User: The target is a bacterial YCII-related domain-containing protein: MERLIKHLRYSLILMGLLFSMVAKADVWGSPKVKTYYSENKEFKLDFDPNEGASNNRQVAMDSNPNYDKSLAEKLGGDDYGMKSYFLVILKTGTNATTDQELIRESFRGHLDNINKLVSEEKMVVAGPLGSNDKNYRGIFILNNIASIEEAKEVLQTDPAINNGLLDYEIFTWYGSAALPEYLPAADKIWKLKP

The starting binder is a nanobody: QVQLQESGGGLVQAGGSLRLSCAASGSFSGLYNRGWYRQAPGKEREFVATIDFLGKLDYADSVKGRFTISRDNAKNTVYLQMNSLKPEDTAVYYCAVGYAFVNLKAGEYLYWGQGTQVTVSS

Co-folded model of the target and the binder:
Amino acid sequence: MERLIKHLRYSLILMGLLFSMVAKADVWGSPKVKTYYSENKEFKLDFDPNEGASNNRQVAMDSNPNYDKSLAEKLGGDDYGMKSYFLVILKTGTNATTDQELIRESFRGHLDNINKLVSEEKMVVAGPLGSNDKNYRGIFILNNIASIEEAKEVLQTDPAINNGLLDYEIFTWYGSAALPEYLPAADKIWKLKP
Amino acid sequence: QVQLQESGGGLVQAGGSLRLSCAASGSFSGLYNRGWYRQAPGKEREFVATIDFLGKLDYADSVKGRFTISRDNAKNTVYLQMNSLKPEDTAVYYCAVGYAFVNLKAGEYLYWGQGTQVTVSS
Repeated sequence: MERLIKHLRYSLILMGLLFSMVAKADVWGSPKVKTYYSENKEFKLDFDPNEGASNNRQVAMDSNPNYDKSLAEKLGGDDYGMKSYFLVILKTGTNATTDQELIRESFRGHLDNINKLVSEEKMVVAGPLGSNDKNYRGIFILNNIASIEEAKEVLQTDPAINNGLLDYEIFTWYGSAALPEYLPAADKIWKLKP
Repeated sequence: QVQLQESGGGLVQAGGSLRLSCAASGSFSGLYNRGWYRQAPGKEREFVATIDFLGKLDYADSVKGRFTISRDNAKNTVYLQMNSLKPEDTAVYYCAVGYAFVNLKAGEYLYWGQGTQVTVSS
């Protein structure tokens, strides 16, 4: 029971009903994609720390033969290559205006503000959600923001948020420090501006 | 600025079919969600069908199973196939377009067409 429950806990985290980047329970999916929760099997060496008393075998710290110290420091990754971000879920705000020109101007400014924040390295992901029954409209992932208070100030620079057409829910989110590395490639693959 | 033009309306007997088209011209940057609305005389404009930027379809309960929304992105055109028409479907039908991140059912459309009359005789 206890051992099975412990395995189920790790399995649930590993399988992560939050396995957002790839499909679910059985497709952990692309062999080239790792989550730090899903692949404790990446340990290659037993590390035998001078632990005390009862267990003489030390857990060896795995080494990554591909480790690039300069890149890890540039990206601000911890020892697991991870960092903290803010995940923002955009939702319908309380401003129920029917002023079509204000709506157009606000959402034009919303798109301009996204581009500005990406260029300032304060935002790394932005995208709309498909139609849904929760009034969730899109997501941001914010980068290089020191506190939730600063994140909220940054969000208020978006005219659609500032005037209440959009609202949001915000969370700390632990993700790969390499996340921004997609941006140069992303700029090479579009034909028409969204 | 975007111009939307509906076509395909007309007079039809109850039980008949019509296919509406809505061609869009102008700049479409960010304008991927499409919808159909209708307004009968003396009534409020009401939701009929939407197709979102991912292709997810939604319908008013009164038309489910009878109407089908579809689109041709290469032609910037959205369609409404209307089958098993009833006299209560008589209305002016409007198409609309909005940003991917707006709520189409809440009426956050940015541009509307001029409308096309559909009349269903008993």

Where do they meet?

Reply: Counting sequentially along each chain, without antibody numbering, the binder's CDR3 lies against target helix residues Arg104, Phe107, His110 and Leu111 and strand residues Pro128 and Arg137. CDR2 covers target Pro128 through Ser131. All structures and binding outcomes here are computed from modeled complexes, not measured.

User: Should p.Ser29Tyr be considered a gain-of-binding variant?

Reply: No, it is predicted to be neutral. Ser29 in CDR1 only grazes target Lys193 and Pro194. With tyrosine, the binder shifts and the ring finds no stable partner. The starting design remains the parent, the best so far.

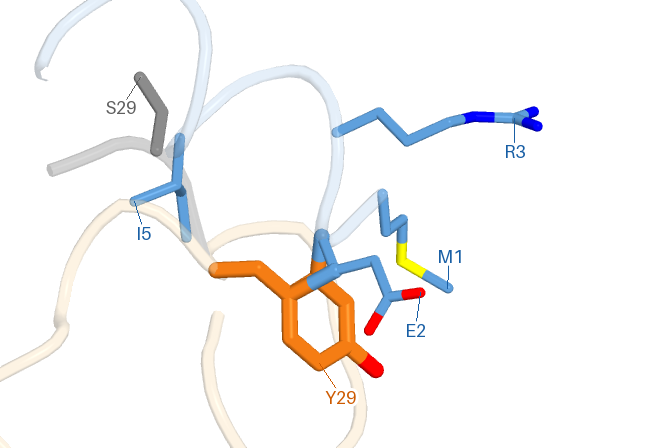
p.Ser29Tyr near target Met1, Glu2 and Arg3, with the old binder overlaid on the new pose (old side chain gray, new orange, target blue). Here and below, any dashes link polar atoms that lie close in one sampled model; a bond that most other predictions lack is treated as absent in the text.

User: Do p.Asp52Thr, p.Tyr99Phe and p.Leu110Ile together tend to improve or spoil binding?

Reply: They are predicted to spoil it. In the parent, Asp52 hydrogen-bonds to target Ser131, while binder Tyr99 and Leu110 rest against target Phe107 and Arg104, respectively. The variant cannot be placed reliably, so contacts do not explain the loss.

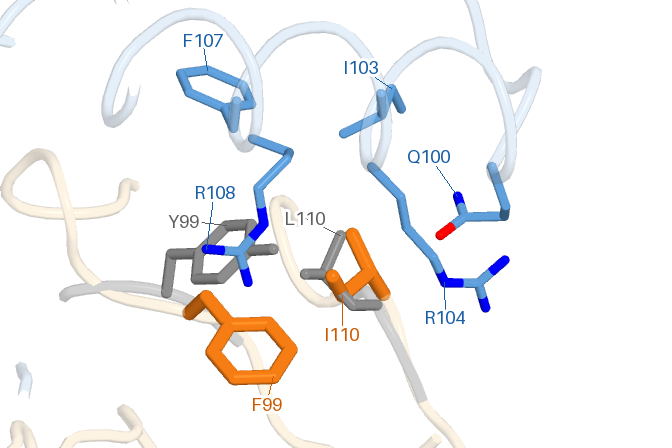
p.Leu110Ile and p.Tyr99Phe overlaid on the parent's pose, near target Arg104 and Phe107.

User: Does p.Gly30Arg with p.Phe53Tyr weaken or strengthen the association?

Reply: It weakens the modeled association. Binder Gly30 brushes target Pro194, and Phe53 in CDR2 covers target Pro128, Leu129 and Gly130. Both mutations add bulk and polarity, but without a dependable pose the cause stays open.

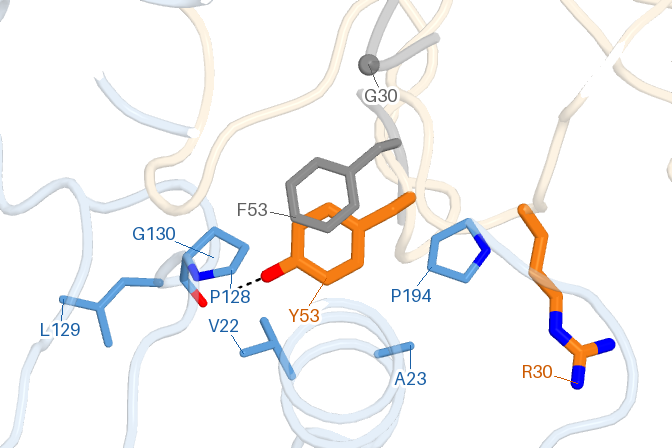
p.Phe53Tyr and p.Gly30Arg with target Pro128, Leu129, Gly130 and Pro194.

User: Up, down or flat: how do p.Asp52Gly, p.Tyr99Asn and p.Gly107Ile together affect binding?

Reply: Far down, by prediction. The binder gives up side chains that meet target Ser131 and Phe107, and adds bulk where its glycine skims target Gln100. Any of these could matter, and the new arrangement is uncertain.

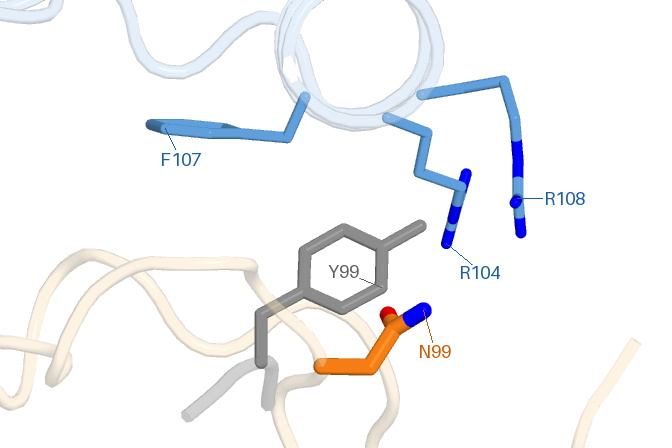
p.Tyr99Asn overlaid on the parent's pose, near target Arg104, Phe107 and Arg108.

User: Does combining p.Phe101Trp, p.Asn103Asp and p.Leu110Tyr push affinity up or down?

Reply: Predicted affinity goes up, and this design becomes the parent. Binder Phe101 sits among target Phe107, His110, Leu111 and Pro128. Tryptophan leaves Leu111 but extends to target residues including Leu90, Ile114 and Phe140, suggesting that it fills a hydrophobic pocket more fully. Binder Asp103 settles against the oppositely charged target Arg137, which asparagine hardly reaches. Binder Tyr110 keeps the backbone hydrogen bond to target Arg104 and adds contact with Ile103 and Phe107. No single mutation can take the credit.

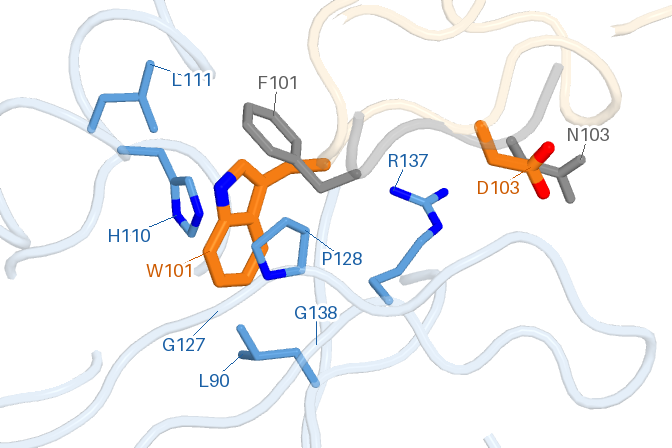
p.Phe101Trp and p.Asn103Asp with target Leu90, His110, Pro128 and Arg137.

User: Does p.Lys56Ile with p.Tyr110Arg make the binder stick better?

Reply: No, computed binding is much worse. Binder Lys56 hydrogen-bonds to the backbone of target Ser131, whereas isoleucine just leans on Gly130. Binder Arg110 loses tyrosine's hold on the helix, perhaps repelled by target Arg104, which also parts from binder Tyr111.

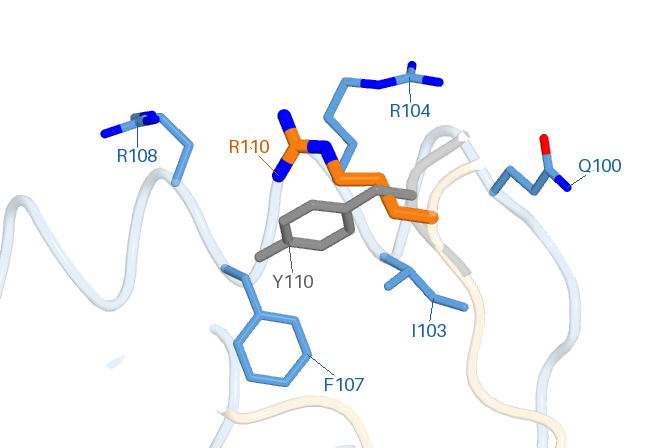
p.Tyr110Arg with target Ile103, Arg104 and Phe107.

User: Is p.Glu108Gln with p.Tyr110Pro a gain-of-binding design?

Reply: Yes, it gains predicted binding and becomes the parent. Binder Glu108 forms a salt bridge with target Arg137; glutamine, whose amide can donate hydrogen bonds, instead engages the backbone of target Asn95 and Thr97. Binder Pro110 lets go of target Phe107 but keeps Ile103 and Arg104, backbone hydrogen bond included. Binder Tyr99 regains contact with target Phe107.

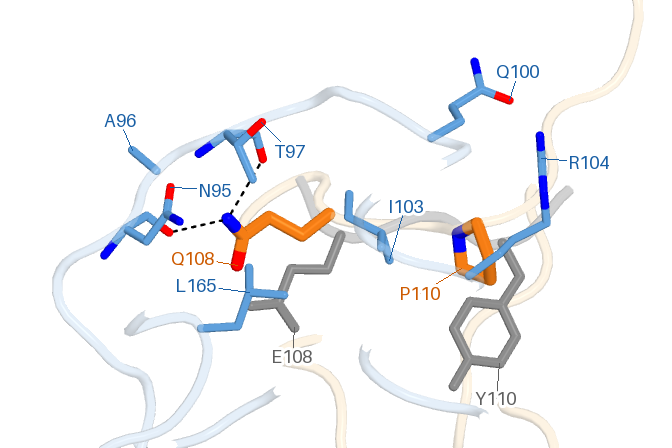
p.Tyr110Pro and p.Glu108Gln with target Asn95, Thr97, Ile103 and Arg104.

User: Do p.Leu31Ala, p.Asp52Thr and p.Pro110Asn together improve or spoil binding?

Reply: They are expected to spoil it badly. The parent's Leu31 grazes target Pro194, its Asp52 bonds to target Ser131, and its Pro110 rests on the helix. Disturbing the last two may be costly, but no trustworthy pose shows this.

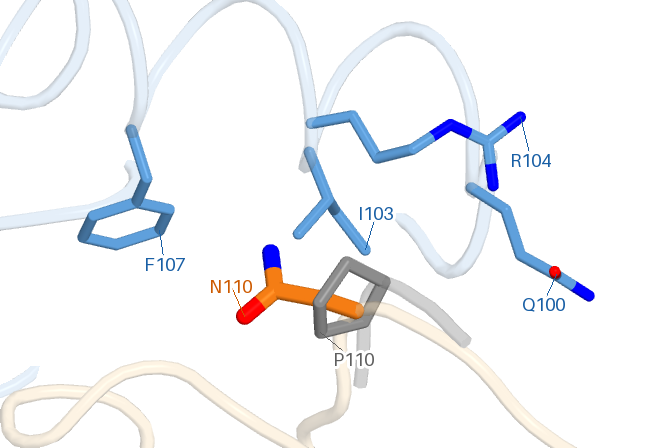
p.Pro110Asn overlaid on the parent's pose, near target Ile103 and Arg104.

User: Do p.Phe53Val, p.Asp103Asn and p.Pro110Val together weaken or strengthen the association?

Reply: They greatly weaken it in the prediction. Binder Asn103 and Val110 keep their predecessors' contacts, but Val53 scarcely reaches target Leu129 and Gly130. The missing ring is a plausible cause, as is the lost negative charge beside target Arg137.

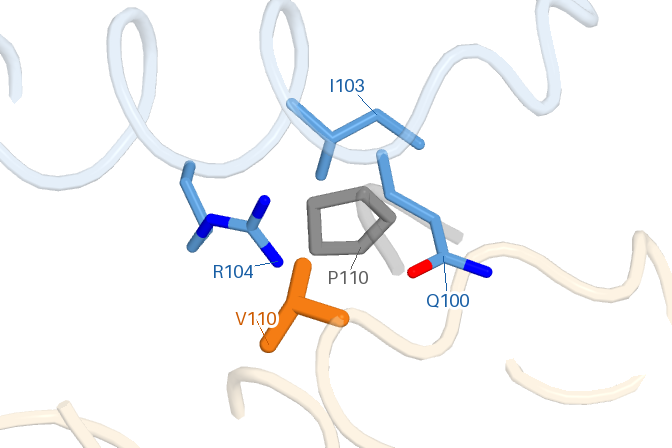
p.Pro110Val with target Gln100, Ile103 and Arg104.

User: Up, down or flat for p.Tyr99Arg?

Reply: Predicted binding is sharply down. Binder Tyr99 lies against target Arg104 and Phe107; arginine instead hydrogen-bonds to the backbone of target Pro194. Binder Trp101 gains target Leu111 but loses Leu90, His110 and Ile114, so a ring at 99 may help seat the tryptophan.

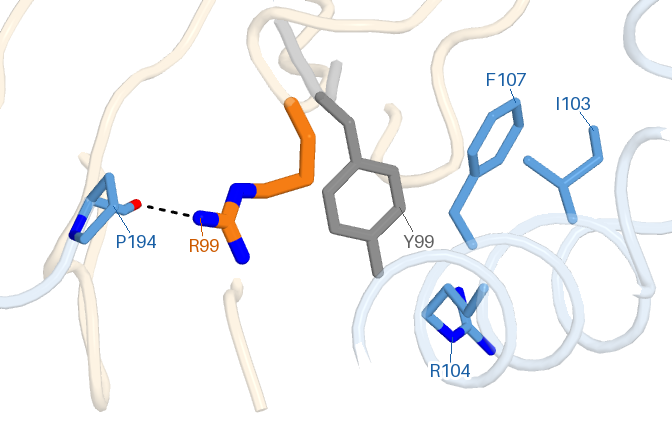
p.Tyr99Arg with target Arg104, Phe107 and Pro194.

User: Does p.Lys56Met push affinity up or down?

Reply: Neither direction, the prediction suggests, so the parent stays. Methionine loses lysine's hydrogen bond to the backbone of target Ser131 and makes no lasting contact. That bond therefore seems dispensable.

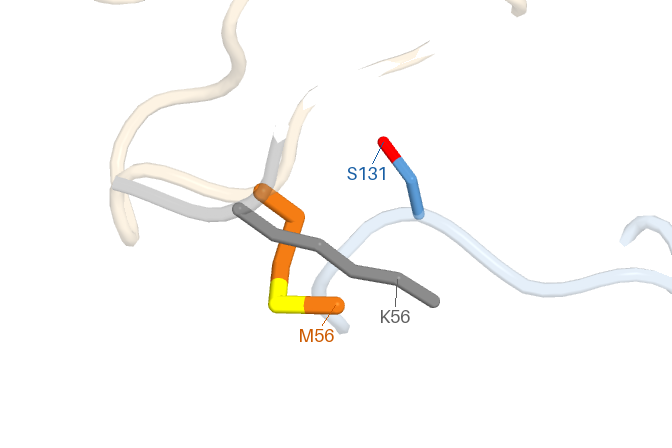
p.Lys56Met with target Ser131.

User: Does p.Phe53Ile make the binder stick better?

Reply: No, modeled binding is worse. Phenylalanine spreads over target Pro128, Leu129 and Gly130, while isoleucine holds none of them. A flat ring probably suits this stretch better than a branched side chain, consistent with the valine design.

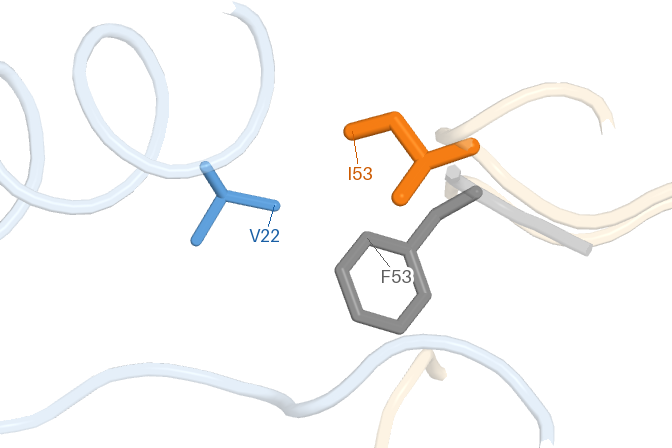
p.Phe53Ile near target Val22, with the old binder overlaid on the new pose.

User: Should p.Leu31Met with p.Asp52Gln and p.Asp103His count as a gain of binding?

Reply: No, a large loss is predicted. Binder Met31 stays peripheral and Gln52 preserves the hydrogen bonds to target Ser131, though binder Phe53 slips off target Gly130. Binder His103 abandons target Arg137, again hinting that aspartate matters, without isolating it.

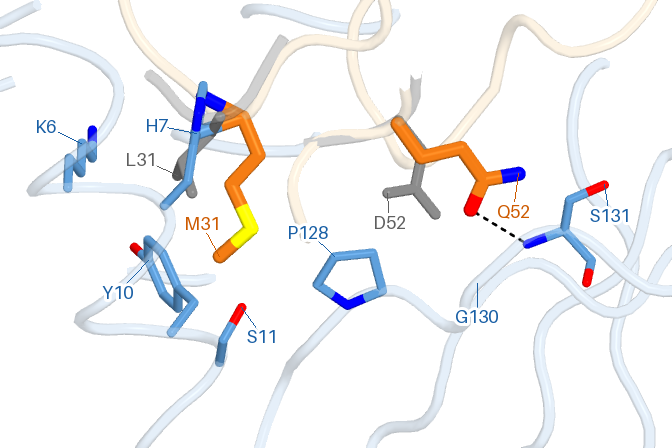
p.Asp52Gln and p.Leu31Met near target Pro128, Gly130 and Ser131, with the old binder overlaid on the new pose.

User: Does p.Tyr99Phe alone tend to improve or spoil binding?

Reply: It improves computed binding, and this design becomes the parent. Without its hydroxyl, the ring keeps target Phe107 and trades Arg104 for Leu111, plausibly a better nonpolar match. Binder Val102 gains a backbone hydrogen bond to target Arg137, and binder Asp103 and Lys56 close against target Thr92 and Ser131, respectively. The earlier loss involving this mutation may reflect its companions or the different parent.

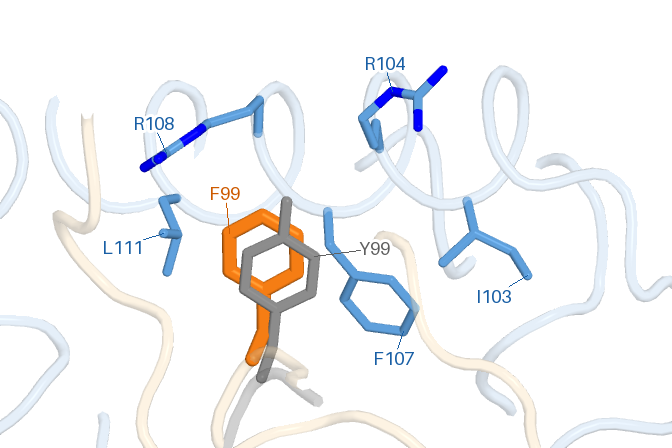
p.Tyr99Phe with target Arg104, Phe107 and Leu111.

User: Does p.Tyr109Phe weaken or strengthen the association?

Reply: It is predicted to weaken it. Either ring only skims the target near Gln100, so direct contacts explain little. The effect may be indirect: binder Val102 loses its backbone bond to target Arg137, although binder Gln108 picks up target Ile103.

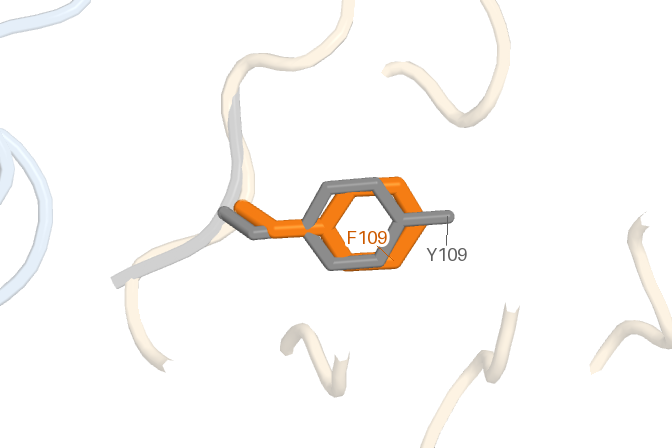
p.Tyr109Phe, with no target residue close enough to draw.

User: Up, down or flat for p.Val102Leu, p.Tyr109Phe and p.Pro110Tyr together?

Reply: Down, by prediction. The binder shifts: Leu102 lacks valine's contact with target Phe107, Tyr110 lacks proline's with target Ile103, and Phe109 stays marginal. Binder Gln108 also loses its hydrogen bonds to target Asn95 and Thr97.

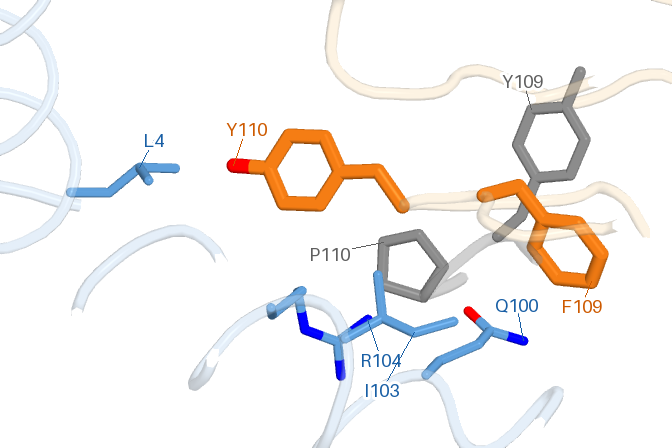
p.Pro110Tyr and p.Tyr109Phe with target Gln100, Ile103 and Arg104.

User: Does p.Pro110Tyr alone make the binder stick better?

Reply: No, expected binding is worse. Tyrosine keeps proline's contacts and adds target Phe107, but binder Phe99 loses that same residue, and binder Gln108 releases target Asn95 and Thr97. Compact, rigid proline may shape CDR3 so that its neighbors can engage.

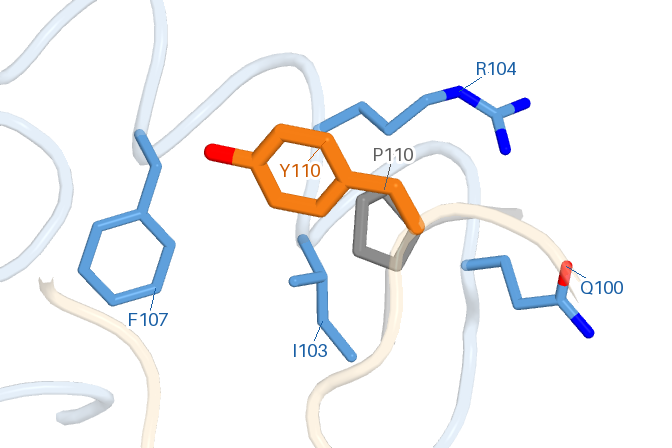
p.Pro110Tyr with target Ile103, Arg104 and Phe107.

User: Which design is best overall?

Reply: The current parent, predicted to bind far better than the start. It carries p.Tyr99Phe, p.Phe101Trp, p.Asn103Asp, p.Glu108Gln and p.Leu110Pro, all in CDR3.

Its sequence is: QVQLQESGGGLVQAGGSLRLSCAASGSFSGLYNRGWYRQAPGKEREFVATIDFLGKLDYADSVKGRFTISRDNAKNTVYLQMNSLKPEDTAVYYCAVGFAWVDLKAGQYPYWGQGTQVTVSS

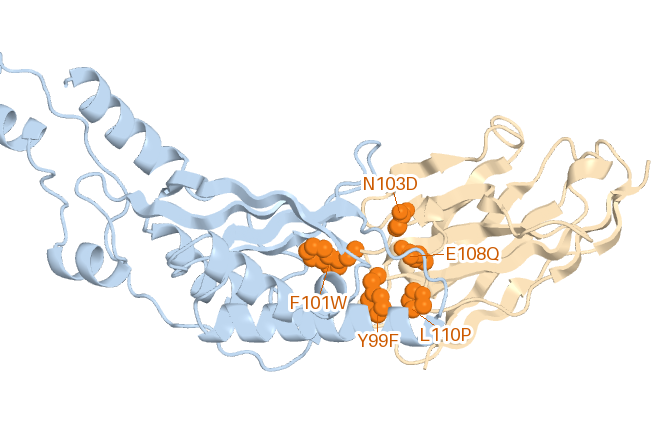
The final complex, target pale blue and binder pale orange, with side chains that differ from the start as orange spheres.

User: What does this target want from a binder?

Reply: The predictions favor an aromatic core: binder Trp101 in the pocket lined by target Leu90, Ile114 and Phe140, binder Phe99 against target Phe107 and Leu111, and binder Phe53 across target Pro128 to Gly130. They also favor proline at binder 110, beside target Ile103 and Arg104.

Around this core they favor polar partners: binder Asp52 for target Ser131, binder Asp103 near target Thr92 and Arg137, and binder Gln108 for the backbone of target Asn95 and Thr97. These choices, like Trp101, rest on combined mutations and are less certain.

On the binder, the predictions argue against arginine at 99 and probably 110, both near target Arg104, against branched side chains at 53, and against removing Tyr109's hydroxyl. Positions 29 and 56 appear more forgiving, at least of tyrosine and methionine, respectively.